Client: The target is the ascorbate-specific PTS system EIIA component from bacteria: MLRYFLENDLVNITNKHPDNWEDAIRVSGEVLKNNGLVNDVYIEQVISDVKQYGPYIVIVPGVAMPHSSARNKGVLGTGIGLTIMPDKVSFEEGNPDKEAKLFFMLAAKDSDTHVKNIASLSDMLMEDEMIDDLMTVKSMDDYKNVMKKHNM

The starting minibinder is: SEEEKIERLVEQAPDIMDKLANGDKDEAREDLKELLKEVMDNDKAKPIIVEEFGKQLDKERKRRKKERNQ

Predicted structure:
Amino acid sequence: MLRYFLENDLVNITNKHPDNWEDAIRVSGEVLKNNGLVNDVYIEQVISDVKQYGPYIVIVPGVAMPHSSARNKGVLGTGIGLTIMPDKVSFEEGNPDKEAKLFFMLAAKDSDTHVKNIASLSDMLMEDEMIDDLMTVKSMDDYKNVMKKHNM
Amino acid sequence: SEEEKIERLVEQAPDIMDKLANGDKDEAREDLKELLKEVMDNDKAKPIIVEEFGKQLDKERKRRKKERNQ
């Protein structure tokens, strides 16, 4: 999947330091919005869902998958966008299990494609050293080195 | 009941993850389709299913790391 993000302009290695987790979700939505896959309605709905249900989108330590169940509210296409923050962002003060540096925002309009994307993403995240290596990325050259190491 | 349906889907997550990682990927994707449908359609199920999926993903990732180091 690392090649997918690069070839579709769906990866953003940002120097922005979000003010809070809400701002981090907005920053992580930019790559999908710039590619016409979501709009601000969807991004604000993701924030609203996290406020309502807690930070369930932090799926493993260091990794968030921002998404909303609200079909058709600002979803314009199907895809996954990767944003790598310069530092970990806290979703719950004092809880290291609810921090994220890697943000995989999910957009789903076509369910069959979405299932394939989630399966592919899951397989990538299970790859030994993958999350640790992505945590060290500070530039596109670093990103391409991770791609070469994992042959992705 | 709705709670029983959610519990059944949560109980499937370990098997789905094992198939995805170590087994029949086509079967895993078919089973994953059911989980993702509930995540998309059911706000009460969403946080429960997503957290369990993440837990199983992390467990498999750590298992692979341990096996590689042996």

Consultant: Every structure and outcome here is a computed prediction, not a measurement.

Client: For the first trial, should the binder mutations Lys33His and Lys46Phe be avoided?

Consultant: As a pair, yes: predicted binding drops. Binder Lys33 and Lys46 form salt bridges with target Asp112 and Asp49, respectively. Histidine makes a hydrogen bond instead, while phenylalanine simply rests against target His67 and Ser69. Losing charge pairing may be the cost. The starting design remains the current lead.

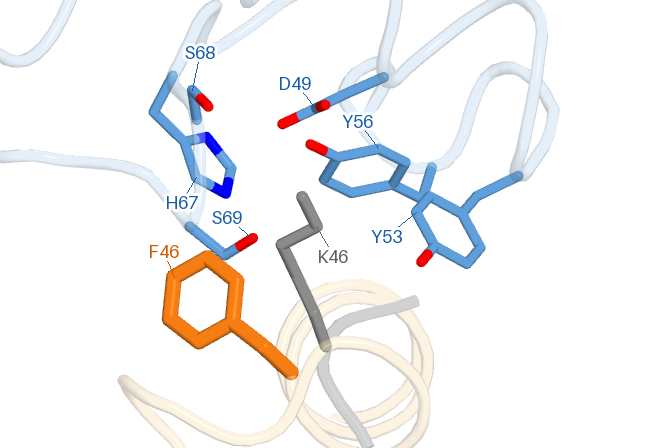
Lys46Phe near target Asp49, Tyr56, His67 and Ser69, with the old side chain gray, the new one orange and target residues blue. In every panel, a dashed line is a polar contact in that particular model; the discussion ignores those that don't recur across predictions.

Client: Tell me if Asp41Ser with Leu57Phe and Lys65Arg compromises binding.

Consultant: Yes, predicted binding is badly compromised. Binder position 41 loses its salt bridge to target Arg71, and position 65 stays peripheral. The phenylalanine keeps leucine's contacts and adds target Val60 and Ile131, but binder Leu32 and Leu36 lose some packing. The larger ring may disturb how the helices sit.

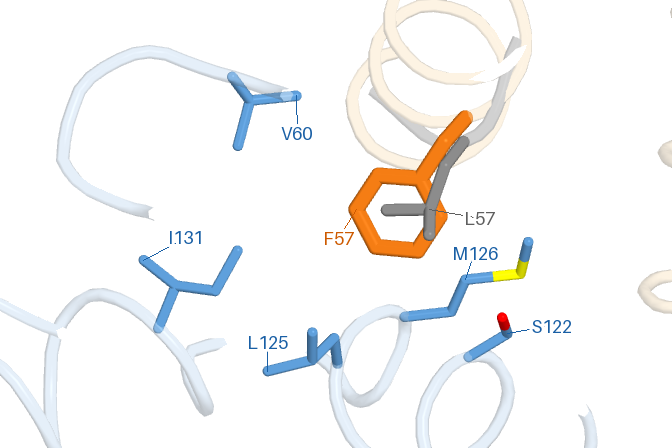
Leu57Phe among target Val60, Ser122, Leu125, Met126 and Ile131.

Client: Describe the binding consequence of Leu32Gln plus Leu36Arg.

Consultant: Decline, as modelled. These leucines on the binder's second helix cover target Val115 and Ile118. The glutamine finds no lasting partner, and the arginine retains only the valine. Polar side chains probably suit this greasy patch poorly.

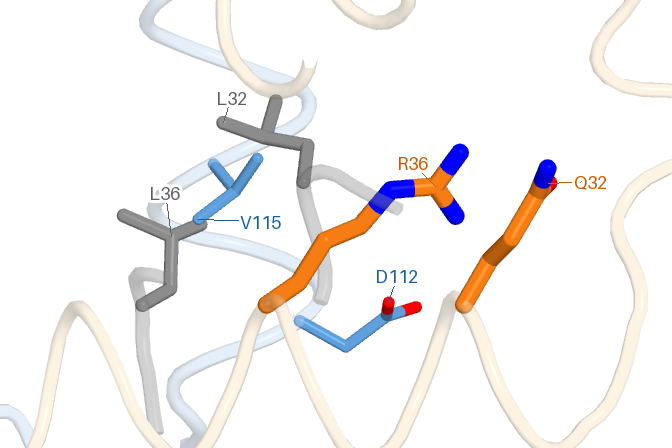
Leu32Gln and Leu36Arg near target Asp112 and Val115, with the old binder laid onto the new pose.

Client: Where does the Asp41Glu, Glu51Met and Arg61Glu variant land relative to the current lead?

Consultant: Below it, in the predictions. Binder positions 41 and 51 give up salt bridges to target Arg71 and Lys98, and position 61 lets go of target Ile131. That last mutation also brings negative charge near an acidic stretch of the target, though its share of the loss is unclear.

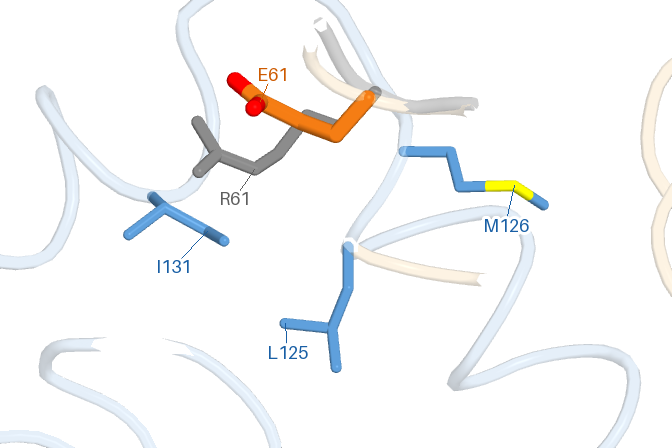
Arg61Glu beside target Leu125, Met126 and Ile131.

Client: How would Ala21Phe with Pro47Phe change the binder's engagement with the target?

Consultant: It greatly weakens predicted engagement. Binder position 21 meets target Met126 either way. At position 47, early in the third helix, phenylalanine keeps proline's contacts with target Tyr53 and Tyr56 and spreads to Asp49 and Ser69. Binder Lys46 loses its salt bridge and tyrosine packing, which suggests crowding.

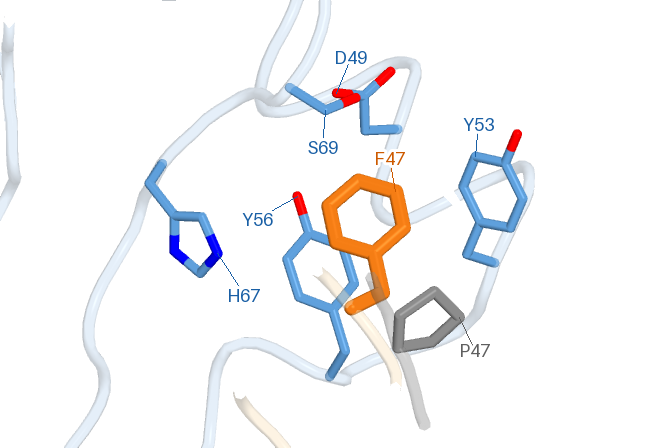
Pro47Phe beside target Asp49, Tyr53, Tyr56 and Ser69.

Client: Should Asp41Gln be avoided?

Consultant: Not necessarily; it's predicted to be about neutral. The salt bridge to target Arg71 disappears, and the glutamine makes no stable contact in its place. Since this mutation comes alone, that bridge looks dispensable. The current lead stays.

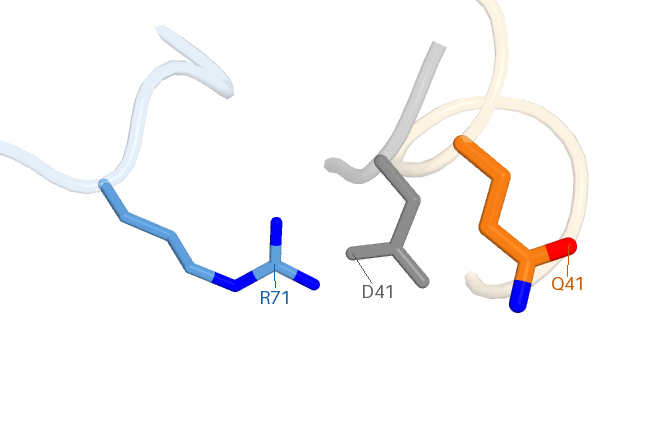
Asp41Gln with target Arg71.

Client: Tell me if Val39Ala plus Pro47Lys compromises binding.

Consultant: Yes, modelled binding is compromised. Binder Val39 has little contact to lose. The new lysine keeps proline's tyrosine contacts and pairs with target Asp49, but binder Lys46 loses that same partner, so the bridge merely moves. Some packing on target Val115 and Ile118 also goes.

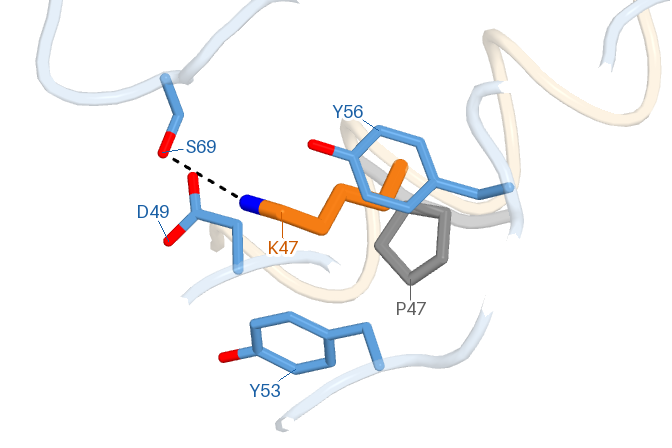
Pro47Lys near target Asp49, Tyr53 and Tyr56.

Client: What is the binding consequence of Phe53Tyr?

Consultant: Improvement, by prediction. Binder Phe53, on the third helix, only grazes target Ile118 and Ser122. Tyrosine settles against target Ile59, Met65 and Ser122 and hydrogen-bonds to that serine. Its hydroxyl plausibly anchors the ring in a mostly nonpolar site with one polar partner. Although binder Lys46 loses its salt bridge, this becomes the current lead.

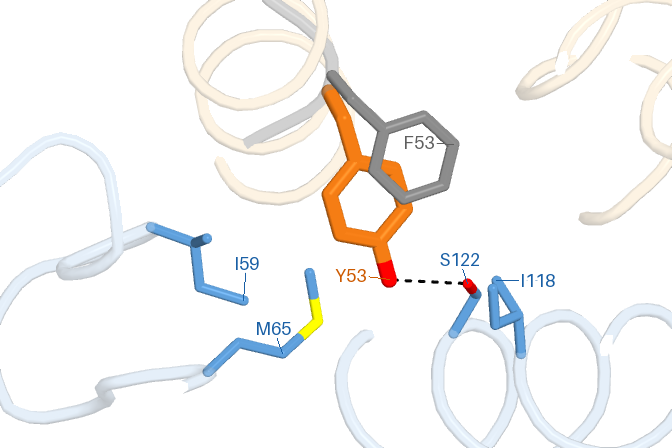
Phe53Tyr among target Ile59, Met65, Ile118 and Ser122.

Client: Where does Lys33Trp with Met40Asp and Glu60Phe land relative to that lead?

Consultant: Below it, as computed. The tryptophan touches target Ser111 and Val115 but cannot keep lysine's salt bridge to Asp112. The aspartate trades packing on target Ala70 for a hydrogen bond to Ser69, while binder position 60 stays against target Met126. The lost charge pair is one possible cause.

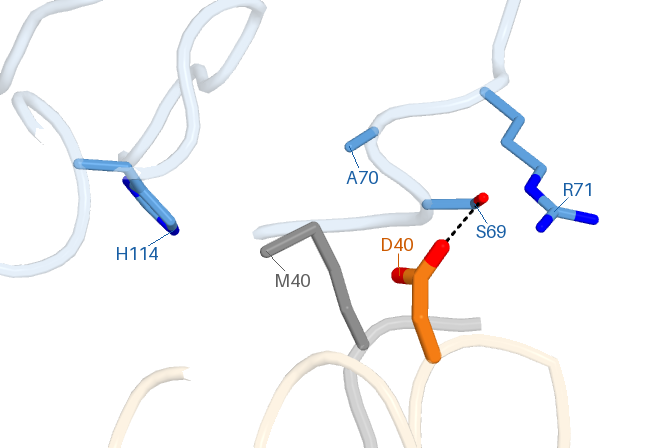
Met40Asp near target Ser69, Ala70, Arg71 and His114.

Client: How would Pro47Tyr alone change engagement?

Consultant: It sharply weakens predicted engagement. The new ring meets target Tyr53 and Tyr56, as proline does, yet binder Leu36 comes off target Ile118 and binder Tyr53 comes off target Ile59. I infer that compact, rigid proline allows a fit that larger side chains upset.

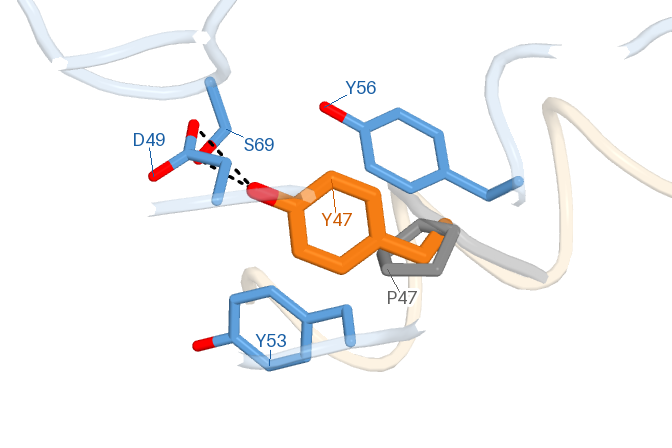
Pro47Tyr beside target Asp49, Tyr53, Tyr56 and Ser69.

Client: Should the combination of Leu36Phe, Glu51Gln and Leu57Ala be avoided?

Consultant: Yes, expected binding drops steeply. Binder positions 36 and 51 keep their partners, but alanine loses leucine's contact with target Leu125. Binder Leu32 also shifts away from target Val115 and Ile118. Added bulk in one place and a gap in another could both spoil the hydrophobic fit.

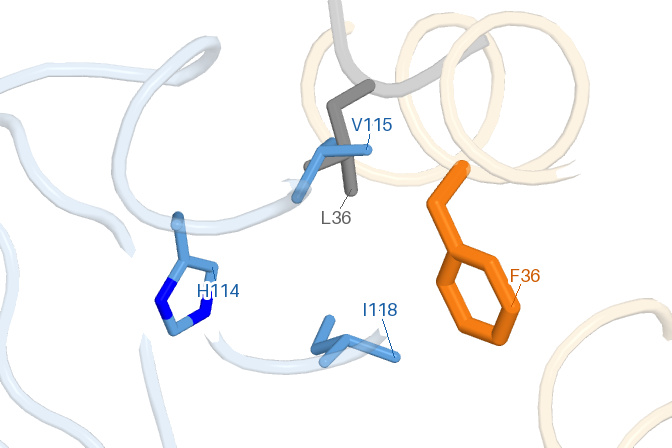
Leu36Phe near target His114, Val115 and Ile118.

Client: Tell me if Lys46Arg with Asp58Gln compromises binding.

Consultant: It doesn't; it strengthens predicted binding. In the current lead, binder Lys46 lies against just target His67. Arginine forms a salt bridge with target Asp49 and contacts Tyr56, His67, Ser68 and Ser69, while binder Met40 gains backbone hydrogen bonds to that loop. Binder position 58 stays on target Val60. Arginine's broad, charged tip seems the likelier contributor, but it isn't tested alone. Both mutations carry forward.

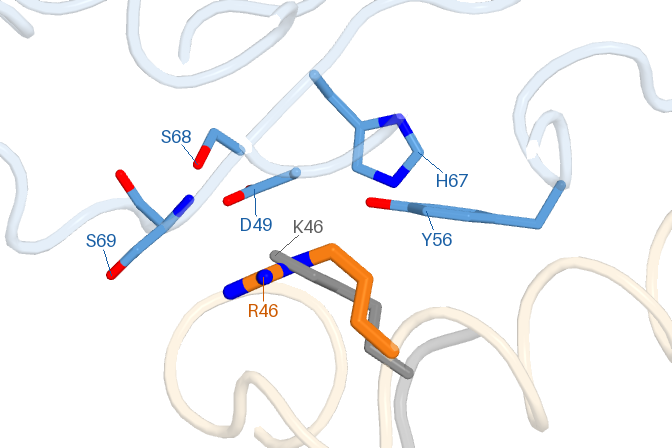
Lys46Arg among target Asp49, Tyr56, His67, Ser68 and Ser69.

Client: Give me a verdict on the binding consequence of Tyr53His plus Arg64Met.

Consultant: Decline, and a large one in the predictions. Histidine loses the binder tyrosine's packing and its hydrogen bond to target Ser122, perhaps because it is shorter and more polar. Methionine cannot reproduce arginine's hydrogen bond to the backbone of target Met126. Either loss could matter.

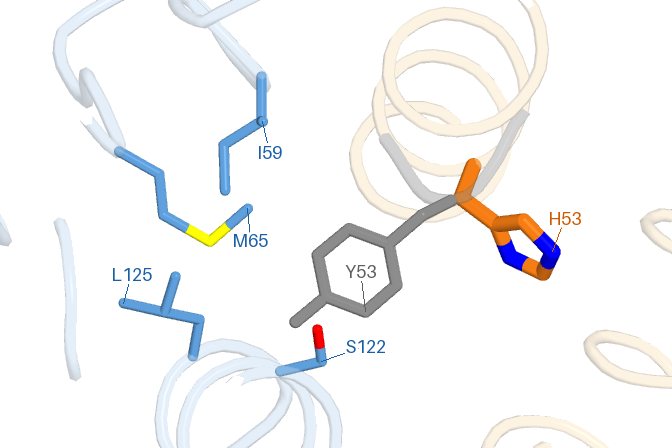
Tyr53His near target Ile59, Met65, Ser122 and Leu125.

Client: Where does Lys25Trp land relative to the current lead?

Consultant: On par, as modelled. On the binder's second helix, a salt bridge to target Asp123 gives way to packing against the same residue. The exchange appears roughly even, and the current lead is unchanged.

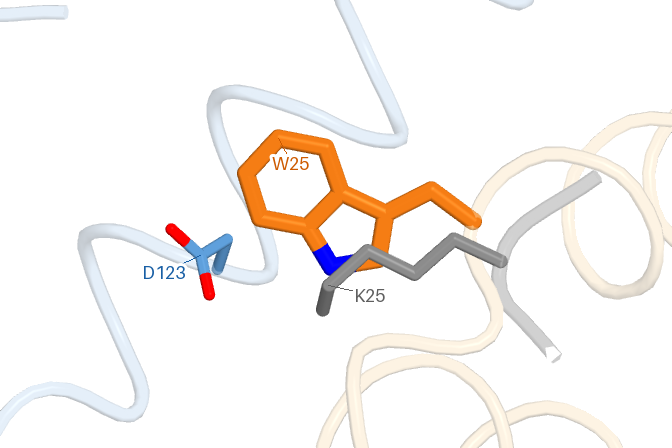
Lys25Trp with target Asp123.

Client: How would Met40Asp by itself change engagement?

Consultant: It leaves predicted engagement about the same. Aspartate gives up methionine's contacts with target Ala108, Ser111 and His114 but still hydrogen-bonds to Ser69 and Ala70, so holding that loop may suffice. It isn't adopted. The result also hints that Lys33Trp or Glu60Phe explains the earlier decline, although the lead has changed since.

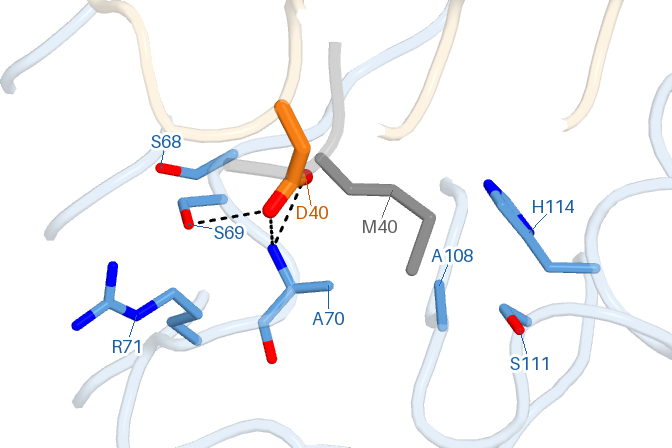
Met40Asp among target Ser69, Ala70, Ala108, Ser111 and His114.

Client: Should Lys25Trp together with Lys37Asp and Asp41Lys be avoided?

Consultant: No, it boosts predicted binding, and all three join the current lead. The tryptophan now lies across target Ala119, Ser120 and Asp123. Binder position 37, previously without a steady partner, hydrogen-bonds to target Ser111. Position 41 loses its bridge to target Arg71, while binder Lys33 regains one with target Asp112. Since Lys25Trp alone is neutral, the gain presumably needs at least one of its companions.

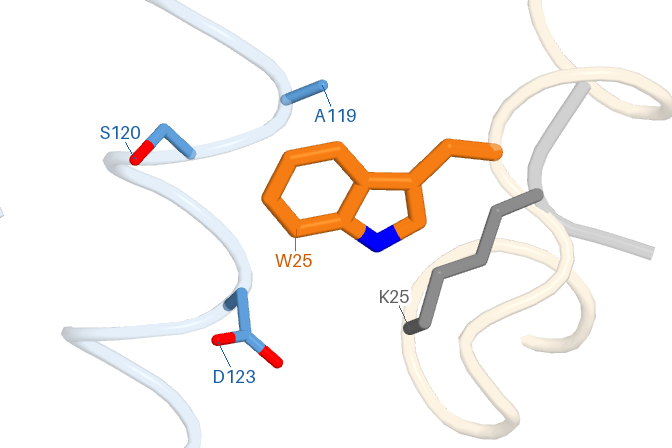
Lys25Trp beside target Ala119, Ser120 and Asp123.

Client: Tell me if Lys33Met with Lys41Gln and Arg64Leu compromises binding.

Consultant: Yes, computed binding is compromised, so the current lead stands. Methionine keeps lysine's contact with target Val115 but forfeits its bonds to Ser111 and Asp112. Leucine scarcely reaches target Met126, where arginine sits snugly. The glutamine's new hydrogen bond to target Arg71 apparently doesn't compensate.

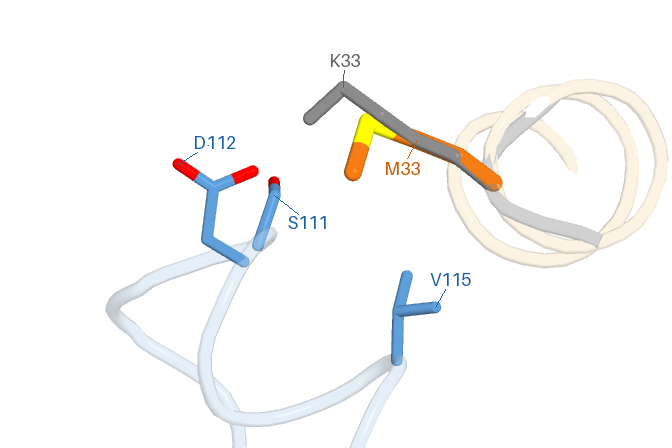
Lys33Met near target Ser111, Asp112 and Val115.

Client: Which design comes out best overall?

Consultant: The one carrying Lys25Trp, Lys37Asp, Asp41Lys, Lys46Arg, Phe53Tyr and Asp58Gln. Its predicted binding is far better than the starting design's, and its interface is modelled with confidence. Its sequence is: SEEEKIERLVEQAPDIMDKLANGDWDEAREDLKELLDEVMKNDKARPIIVEEYGKQLQKERKRRKKERNQ

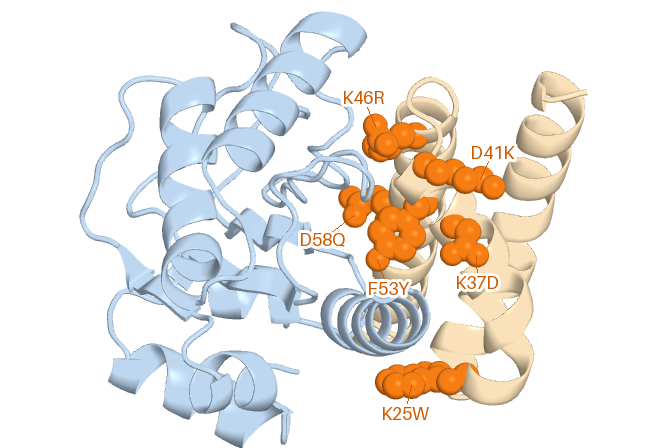
The whole final complex, with the target pale blue, the binder pale orange and side chains that differ from the start as orange spheres.

Client: What does this target want from a binder?

Consultant: On the binder's third helix, the predictions favor tyrosine at 53, packing by target Ile59 and bonding to Ser122, and proline at 47 against target Tyr53 and Tyr56. Single mutations support both choices.

The other preferences come from combined mutations and are less certain. The predictions favor leucines at binder positions 32, 36 and 57, covering the hydrophobic surface around target Val115, Ile118, Leu125 and Met126. They also favor binder Arg46 facing target Asp49, binder Lys33 facing target Asp112, binder Asp37 bonding to target Ser111, and binder Arg64 reaching target Met126. Binder positions 25, 40 and 41 look more tolerant.

They argue against bulky replacements for the proline, removing the positive charge at 33 or 46, and making those leucines polar, aromatic or much smaller. They also favor judging the whole interface, since a side chain that gains contacts can cost its neighbors theirs.